Engineer: The target is a eukaryotic cysteine proteinase inhibitor: MAAGGVRQSEGFQNSLEIEDLARFAVDDYNKKQNGLLELKKVTNVKEQVVAGTMYYITLEAAEGGQKKVYEAKVWVKPWMNFKEVQEFKLLGDA

The starting design is an 85-residue minibinder: SVEERLARRTYEDMLRTIDRLFAGLDGEESKQALKETALDMYEYAIMKIRQSKSGREKRRQLRKARGDIRLLRRKAEKIVRALLQ

A model of the two together, with the target as the first chain:
Amino acid sequence: MAAGGVRQSEGFQNSLEIEDLARFAVDDYNKKQNGLLELKKVTNVKEQVVAGTMYYITLEAAEGGQKKVYEAKVWVKPWMNFKEVQEFKLLGDA
Amino acid sequence: SVEERLARRTYEDMLRTIDRLFAGLDGEESKQALKETALDMYEYAIMKIRQSKSGREKRRQLRKARGDIRLLRRKAEKIVRALLQ
Repeated sequence: MAAGGVRQSEGFQNSLEIEDLARFAVDDYNKKQNGLLELKKVTNVKEQVVAGTMYYITLEAAEGGQKKVYEAKVWVKPWMNFKEVQEFKLLGDA
Repeated sequence: SVEERLARRTYEDMLRTIDRLFAGLDGEESKQALKETALDMYEYAIMKIRQSKSGREKRRQLRKARGDIRLLRRKAEKIVRALLQ
């Protein structure tokens, strides 16, 4: 278990749901930064209970053929169809 | 309205359930976050019930709220299970 109540996502998470959140985060980055990232793969997911759920998604995305690793922090409240990218940061090369 | 009172009862029951699920466990941060989630869900449910134009729609919103609470209960139970391991 990670410090601060952040936990590795349980096996009950729908992989399609996670992929949708990752795509949402990449699209949000491209819109805000006028970027051309293409999501390639989700490699890890952690979650934290807040008012809703905070997801920490590790993903690989490519721009101009160069693949890099990012972490997206996405806040979700399903009961009101709310989701918001809190942070999107470069971690390094794939 | 009747639906508002039933919704309040549903969320009050969930708050008590969260307390019971975490009794004797070292999980105060998660417990508090689940309670905050339940209260946020309650406020949203009440808003939707009050905005509804008919009794049928109010009852639909109440049913949705109860469904959302069942999912929150499942999440709380998963967290408690993880703490016991």

Where do they meet?

Analyst: Binder helices 2 and 3 lie against two target loops, one carrying Val50, Ala51 and Gly52, the other Trp79 and Met80. Adjoining target strands supply Glu47, Val49, Thr53 and Lys77. All structures and binding outcomes here are computational estimates, and none has been measured.

Engineer: The starting design is our incumbent, the best so far, and each step makes replacements in the incumbent. What does Lys64Gly/Ile79Arg do?

Analyst: On binder helix 3, Lys64 hydrogen-bonds to the backbone of target Trp79, and Ile79 rests against target Val49. The pair ranks lower, with no reliable pose. Losing the bond or putting charge beside a nonpolar residue could be responsible, but the effects cannot be separated.

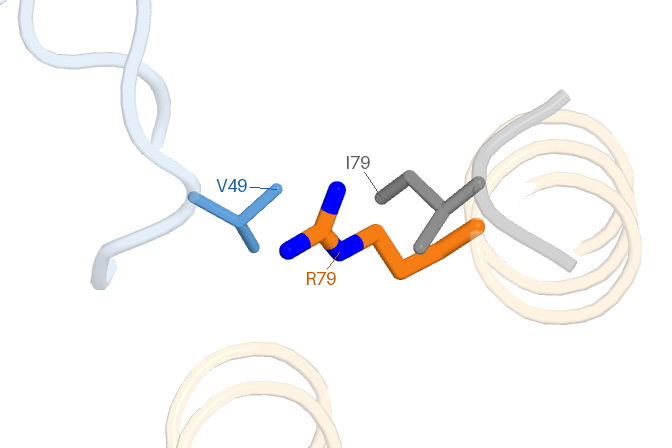
Ile79Arg beside target Val49, with the old side chain gray, the new one orange and target residues blue. Only one of the repeated predictions is pictured each time, with dashes for its possible hydrogen bonds; some don't hold up in repeat predictions, and the text doesn't count them.

Engineer: What about Asp68Leu, on the same helix?

Analyst: Asp68 lies against target Trp79. The predicted effect is negative, and the binder's placement becomes uncertain. Adding hydrophobicity beside that ring is apparently not enough.

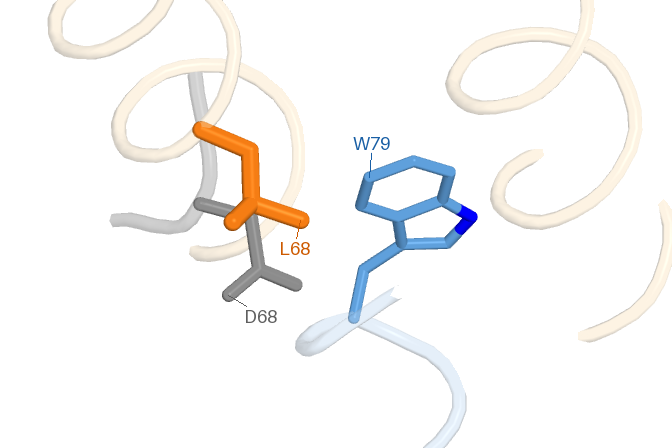
Asp68Leu beside target Trp79.

Engineer: And Lys75Met?

Analyst: Lys75, on helix 3, forms a salt bridge with target Glu47 and a hydrogen bond with target Thr53. Methionine underperforms in silico and yields no dependable complex. It has similar reach but lacks the charged amino group, which probably anchors this part of the helix.

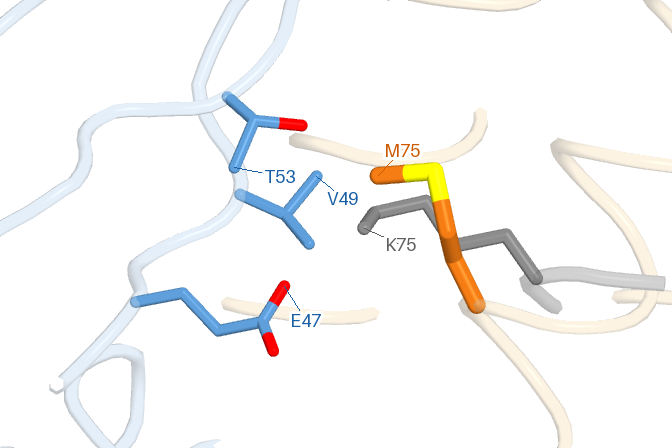
Lys75Met with target Glu47, Val49 and Thr53.

Engineer: How does Thr37Met/Asp40Gln fare on helix 2?

Analyst: Thr37 hydrogen-bonds to the backbone of target Val50 and Gly52, Asp40 pairs with target Lys77, and both touch target Trp79. The variant comes out behind in the prediction, without a settled pose. It removes both a hydroxyl and a negative charge, and either loss could matter.

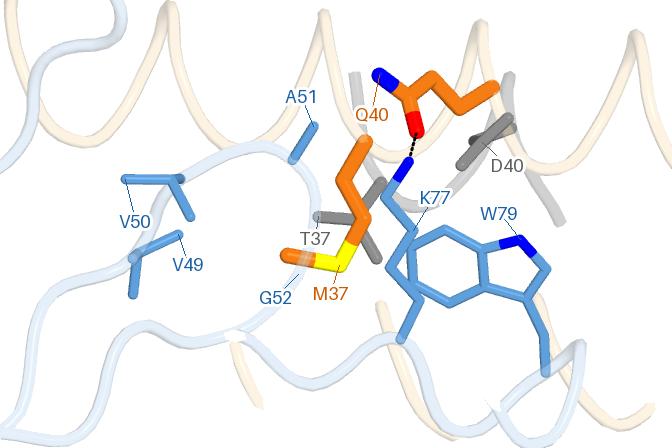
Thr37Met/Asp40Gln with target Val50, Gly52, Lys77 and Trp79.

Engineer: What happens with Ala33Gly?

Analyst: Ala33, on helix 2, sits against target Val49 and Val50. Glycine ranks far higher, and this variant becomes the incumbent. Gly33 only grazes target Val49, Val50 and Ala51, but binder Glu36 now meets target Ala51, and binder Lys75 meets target Val49. Removing the methyl group plausibly lets the binder settle more closely, outweighing glycine's usual cost to a helix.

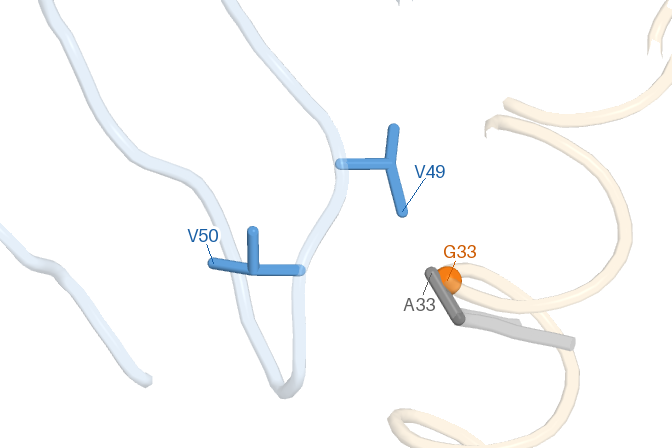
Ala33Gly beside target Val49 and Val50.

Engineer: With Gly33 carried forward, what about Asp40Tyr/Lys75Thr?

Analyst: Asp40 bridges to target Lys77 and touches target Trp79, while Lys75 engages target Glu47, Val49 and Thr53. The pair is predicted to be strongly deleterious, and no trustworthy pose emerges. Neither new residue can form a salt bridge, a likely cause, though this step cannot apportion the damage.

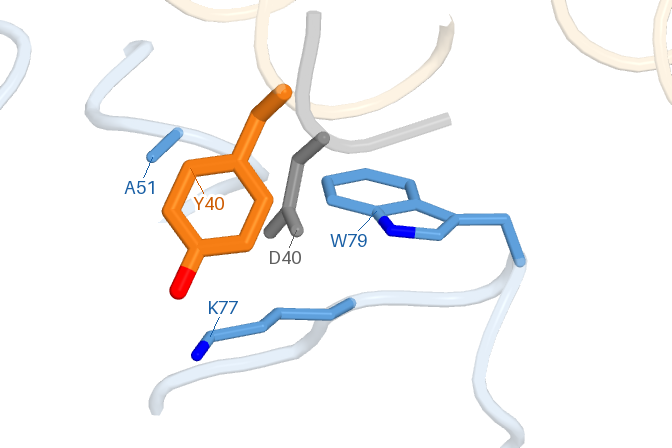
Asp40Tyr with target Ala51, Lys77 and Trp79.

Engineer: And Lys78Asn?

Analyst: Lys78, on helix 3, only brushes target Glu10 in the incumbent. The replacement is predicted to be neutral, so lysine stays. Asparagine makes similarly faint contact with target Gln13, suggesting that this position contributes little.

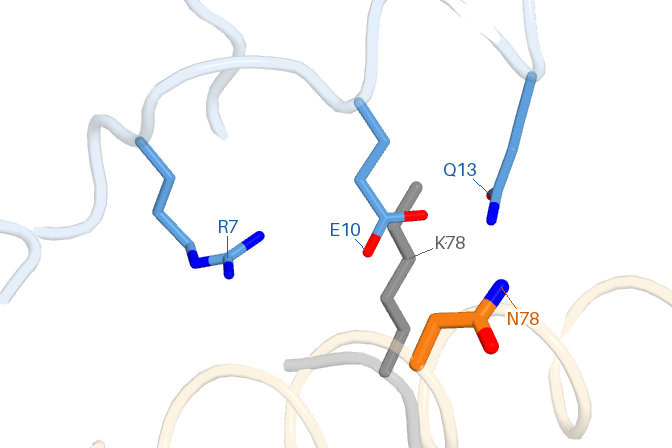
Lys78Asn with target Arg7, Glu10 and Gln13.

Engineer: What does Leu34Phe do?

Analyst: Leu34, on helix 2, leans on target Val49. Phenylalanine ranks lower. It keeps that contact, but binder Lys75 loses its own with Val49, and binder Thr37 shifts a backbone hydrogen bond from target Val50 to Ala51. The larger ring seems to disturb the surrounding fit.

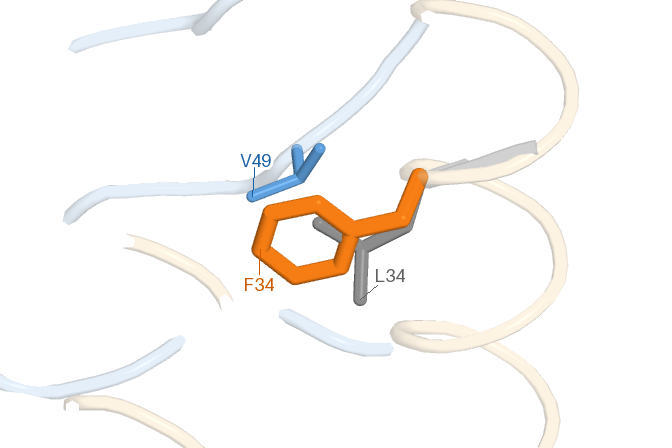
Leu34Phe beside target Val49.

Engineer: How about Tyr44Trp?

Analyst: Tyr44, on helix 2, covers target Trp79 and Met80. The variant comes out level in the prediction and is not kept. Tryptophan preserves the packing and adds a hydrogen bond to the backbone of target Trp79. Either aromatic ring appears adequate, and the added bond brings no evident gain.

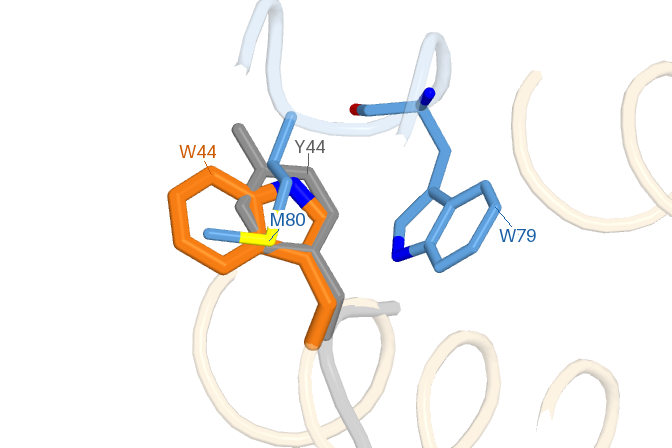
Tyr44Trp with target Trp79 and Met80.

Engineer: What is predicted for Asp68Val?

Analyst: Asp68 still adjoins target Trp79. Valine underperforms in silico. It scarcely reaches that residue, and binder Lys64 loses its hydrogen bond to the same tryptophan's backbone. Together with the leucine result, this suggests that branched aliphatic side chains suit the spot poorly.

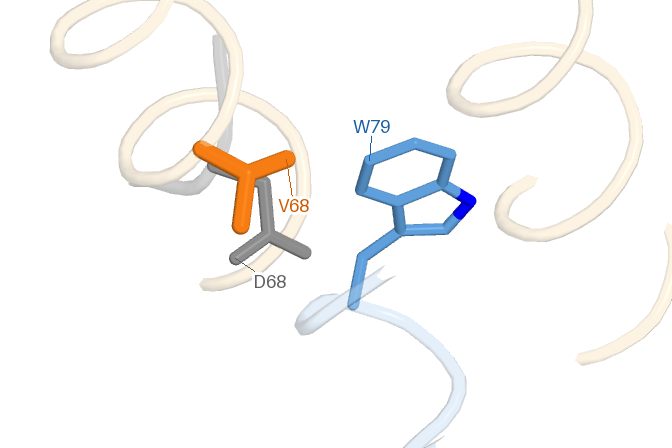
Asp68Val beside target Trp79.

Engineer: And Asp40Tyr by itself?

Analyst: Asp40 lies against target Lys77 and Trp79, pairing with the lysine's charge. Tyrosine ranks far lower, and the binder cannot be placed reliably. This replacement thus suffices for a large predicted loss even with binder Lys75 intact. The missing charge, the added bulk or both may explain it.

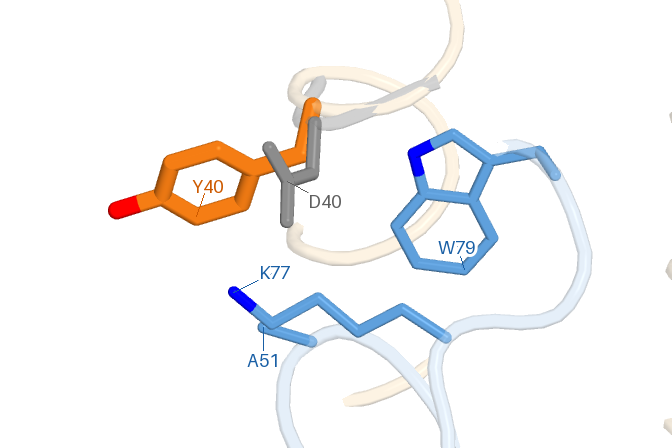
Asp40Tyr near target Ala51, Lys77 and Trp79.

Engineer: What about Ala82Glu?

Analyst: Ala82, near the end of helix 3, has no consistent contact with the target. Glutamate comes out ahead in the prediction and joins Gly33 in the incumbent. It forms a salt bridge with target Arg7, so its length and charge probably extend the interface to a partner that alanine cannot engage.

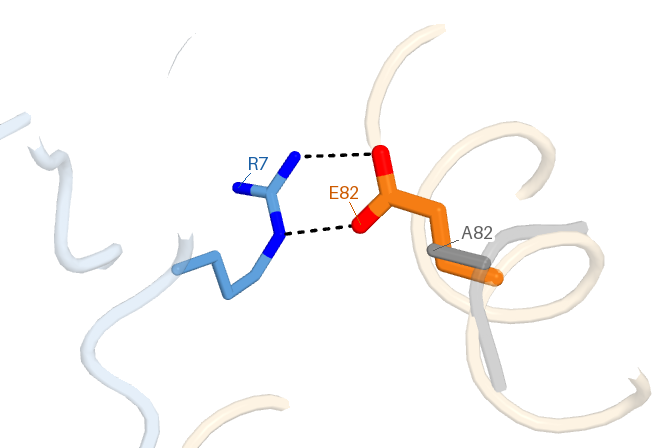
Ala82Glu beside target Arg7.

Engineer: How does Glu29Met/Lys64Trp compare?

Analyst: Glu29, on helix 2, touches target Gly4, and Lys64 bonds to the backbone of target Trp79. The predicted effect is negative. Met29 still touches Gly4, whereas Trp64 finds no lasting partner. The lost hydrogen bond may contribute, but neither replacement can be blamed alone.

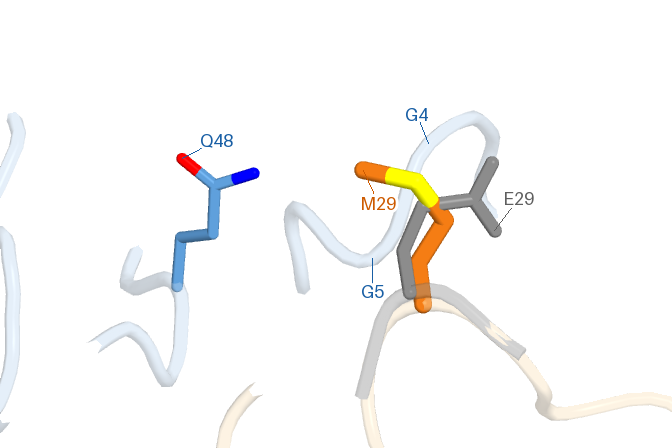
Glu29Met with target Gly4, Gly5 and Gln48.

Engineer: And Glu36Ala/Asp68Tyr?

Analyst: Glu36, on helix 2, contacts target Ala51, and Asp68 contacts target Trp79. The pair outperforms the incumbent in silico, and both replacements are carried forward. Ala36 stays against Ala51, while Tyr68 spans target Pro78 and Trp79, although binder Lys64 loses its backbone hydrogen bond. A broad aromatic face may cover those target rings better than leucine or valine can, but the gain belongs to the pair.

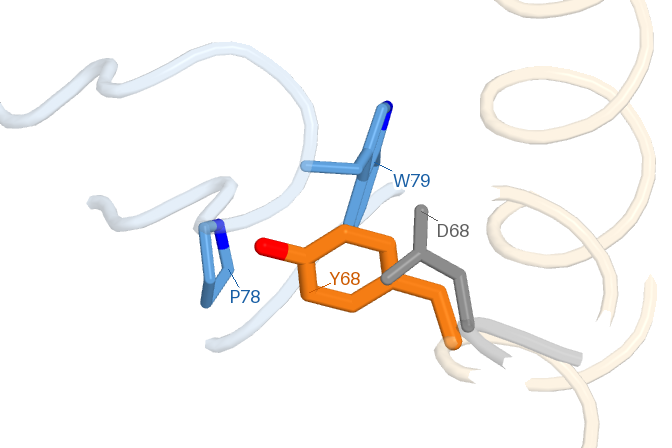
Asp68Tyr with target Pro78 and Trp79.

Engineer: What does Met41Val do?

Analyst: Met41, on helix 2, is another neighbor of target Trp79. Valine ranks about the same, so methionine remains. The smaller side chain still reaches the tryptophan, which suggests some freedom in the size of this nonpolar residue.

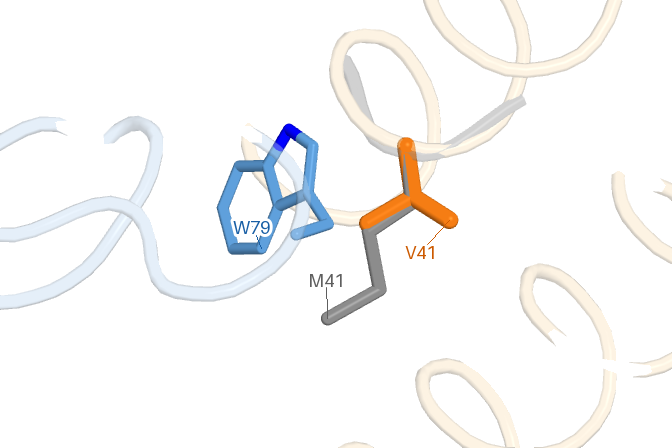
Met41Val beside target Trp79.

Engineer: What about Gly33Val/Tyr68Ile?

Analyst: Gly33 skims target Val49, Val50 and Ala51, and Tyr68 rests on target Pro78 and Trp79. The variant comes out far behind in the prediction, with no credible pose. Valine may crowd the target loop, and isoleucine gives up the aromatic face. Both readings agree with earlier steps, but neither is isolated here.

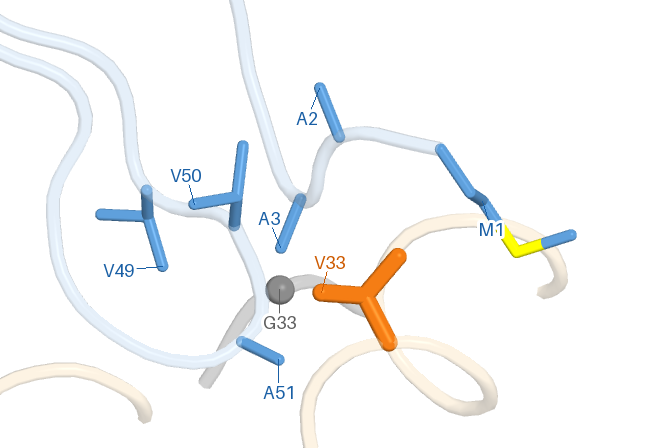
Gly33Val with target Met1, Ala2, Ala3, Val49, Val50 and Ala51.

Engineer: And Ile79Asn?

Analyst: In the incumbent, binder Ile79 lies along target Arg7. Asparagine is predicted to be strongly deleterious. It still touches Arg7, binder Glu29 gains a hydrogen bond to target Gln48, and binder Lys78 is no longer near the like charge of Arg7. These contacts do not explain the drop.

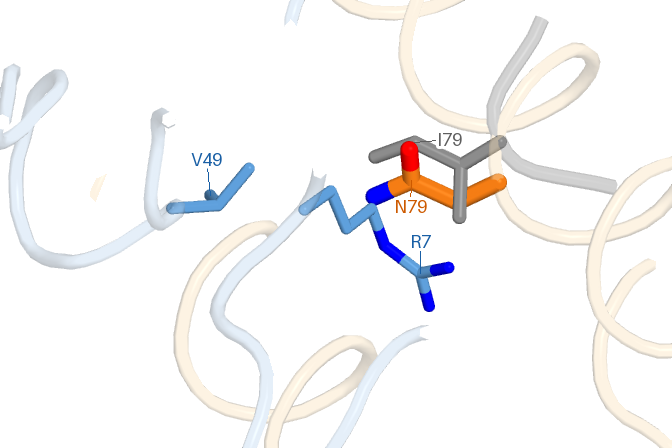
Ile79Asn with target Arg7 and Val49.

Engineer: Which design is best overall?

Analyst: The incumbent carrying Ala33Gly/Glu36Ala/Asp68Tyr/Ala82Glu ranks far higher than the start, and its interface is predicted with confidence. Its sequence is: SVEERLARRTYEDMLRTIDRLFAGLDGEESKQGLKATALDMYEYAIMKIRQSKSGREKRRQLRKARGYIRLLRRKAEKIVRELLQ

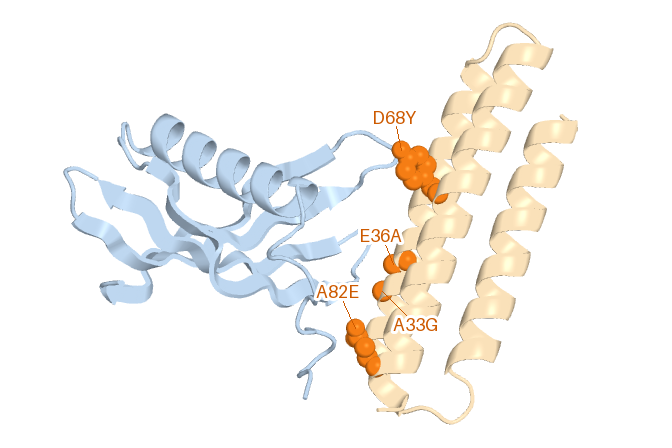
The whole final complex, with the target pale blue, the binder pale orange and side chains that differ from the start as orange spheres.

Engineer: What does this target want from a binder?

Analyst: The predictions favor nonpolar and aromatic packing around target Trp79. That means methionine or valine at binder position 41, an aromatic ring at 44, and Tyr68, whose benefit is seen only together with Ala36. Around target Val49 to Gly52, they favor a close fit, with glycine at binder position 33, leucine over phenylalanine at 34, and Thr37 offering hydrogen bonds to the loop backbone.

They also favor complementary charges around that packing: binder Asp40 facing target Lys77, binder Lys75 facing target Glu47, and binder Glu82 facing target Arg7. Binder position 78 looks tolerant, while 79 does best as isoleucine among the residues tried.

The choices to avoid in the binder, by these predictions, are tyrosine at 40, an uncharged residue at 75, branched aliphatic side chains at 68, polar ones at 79, and added bulk at 33 or 34.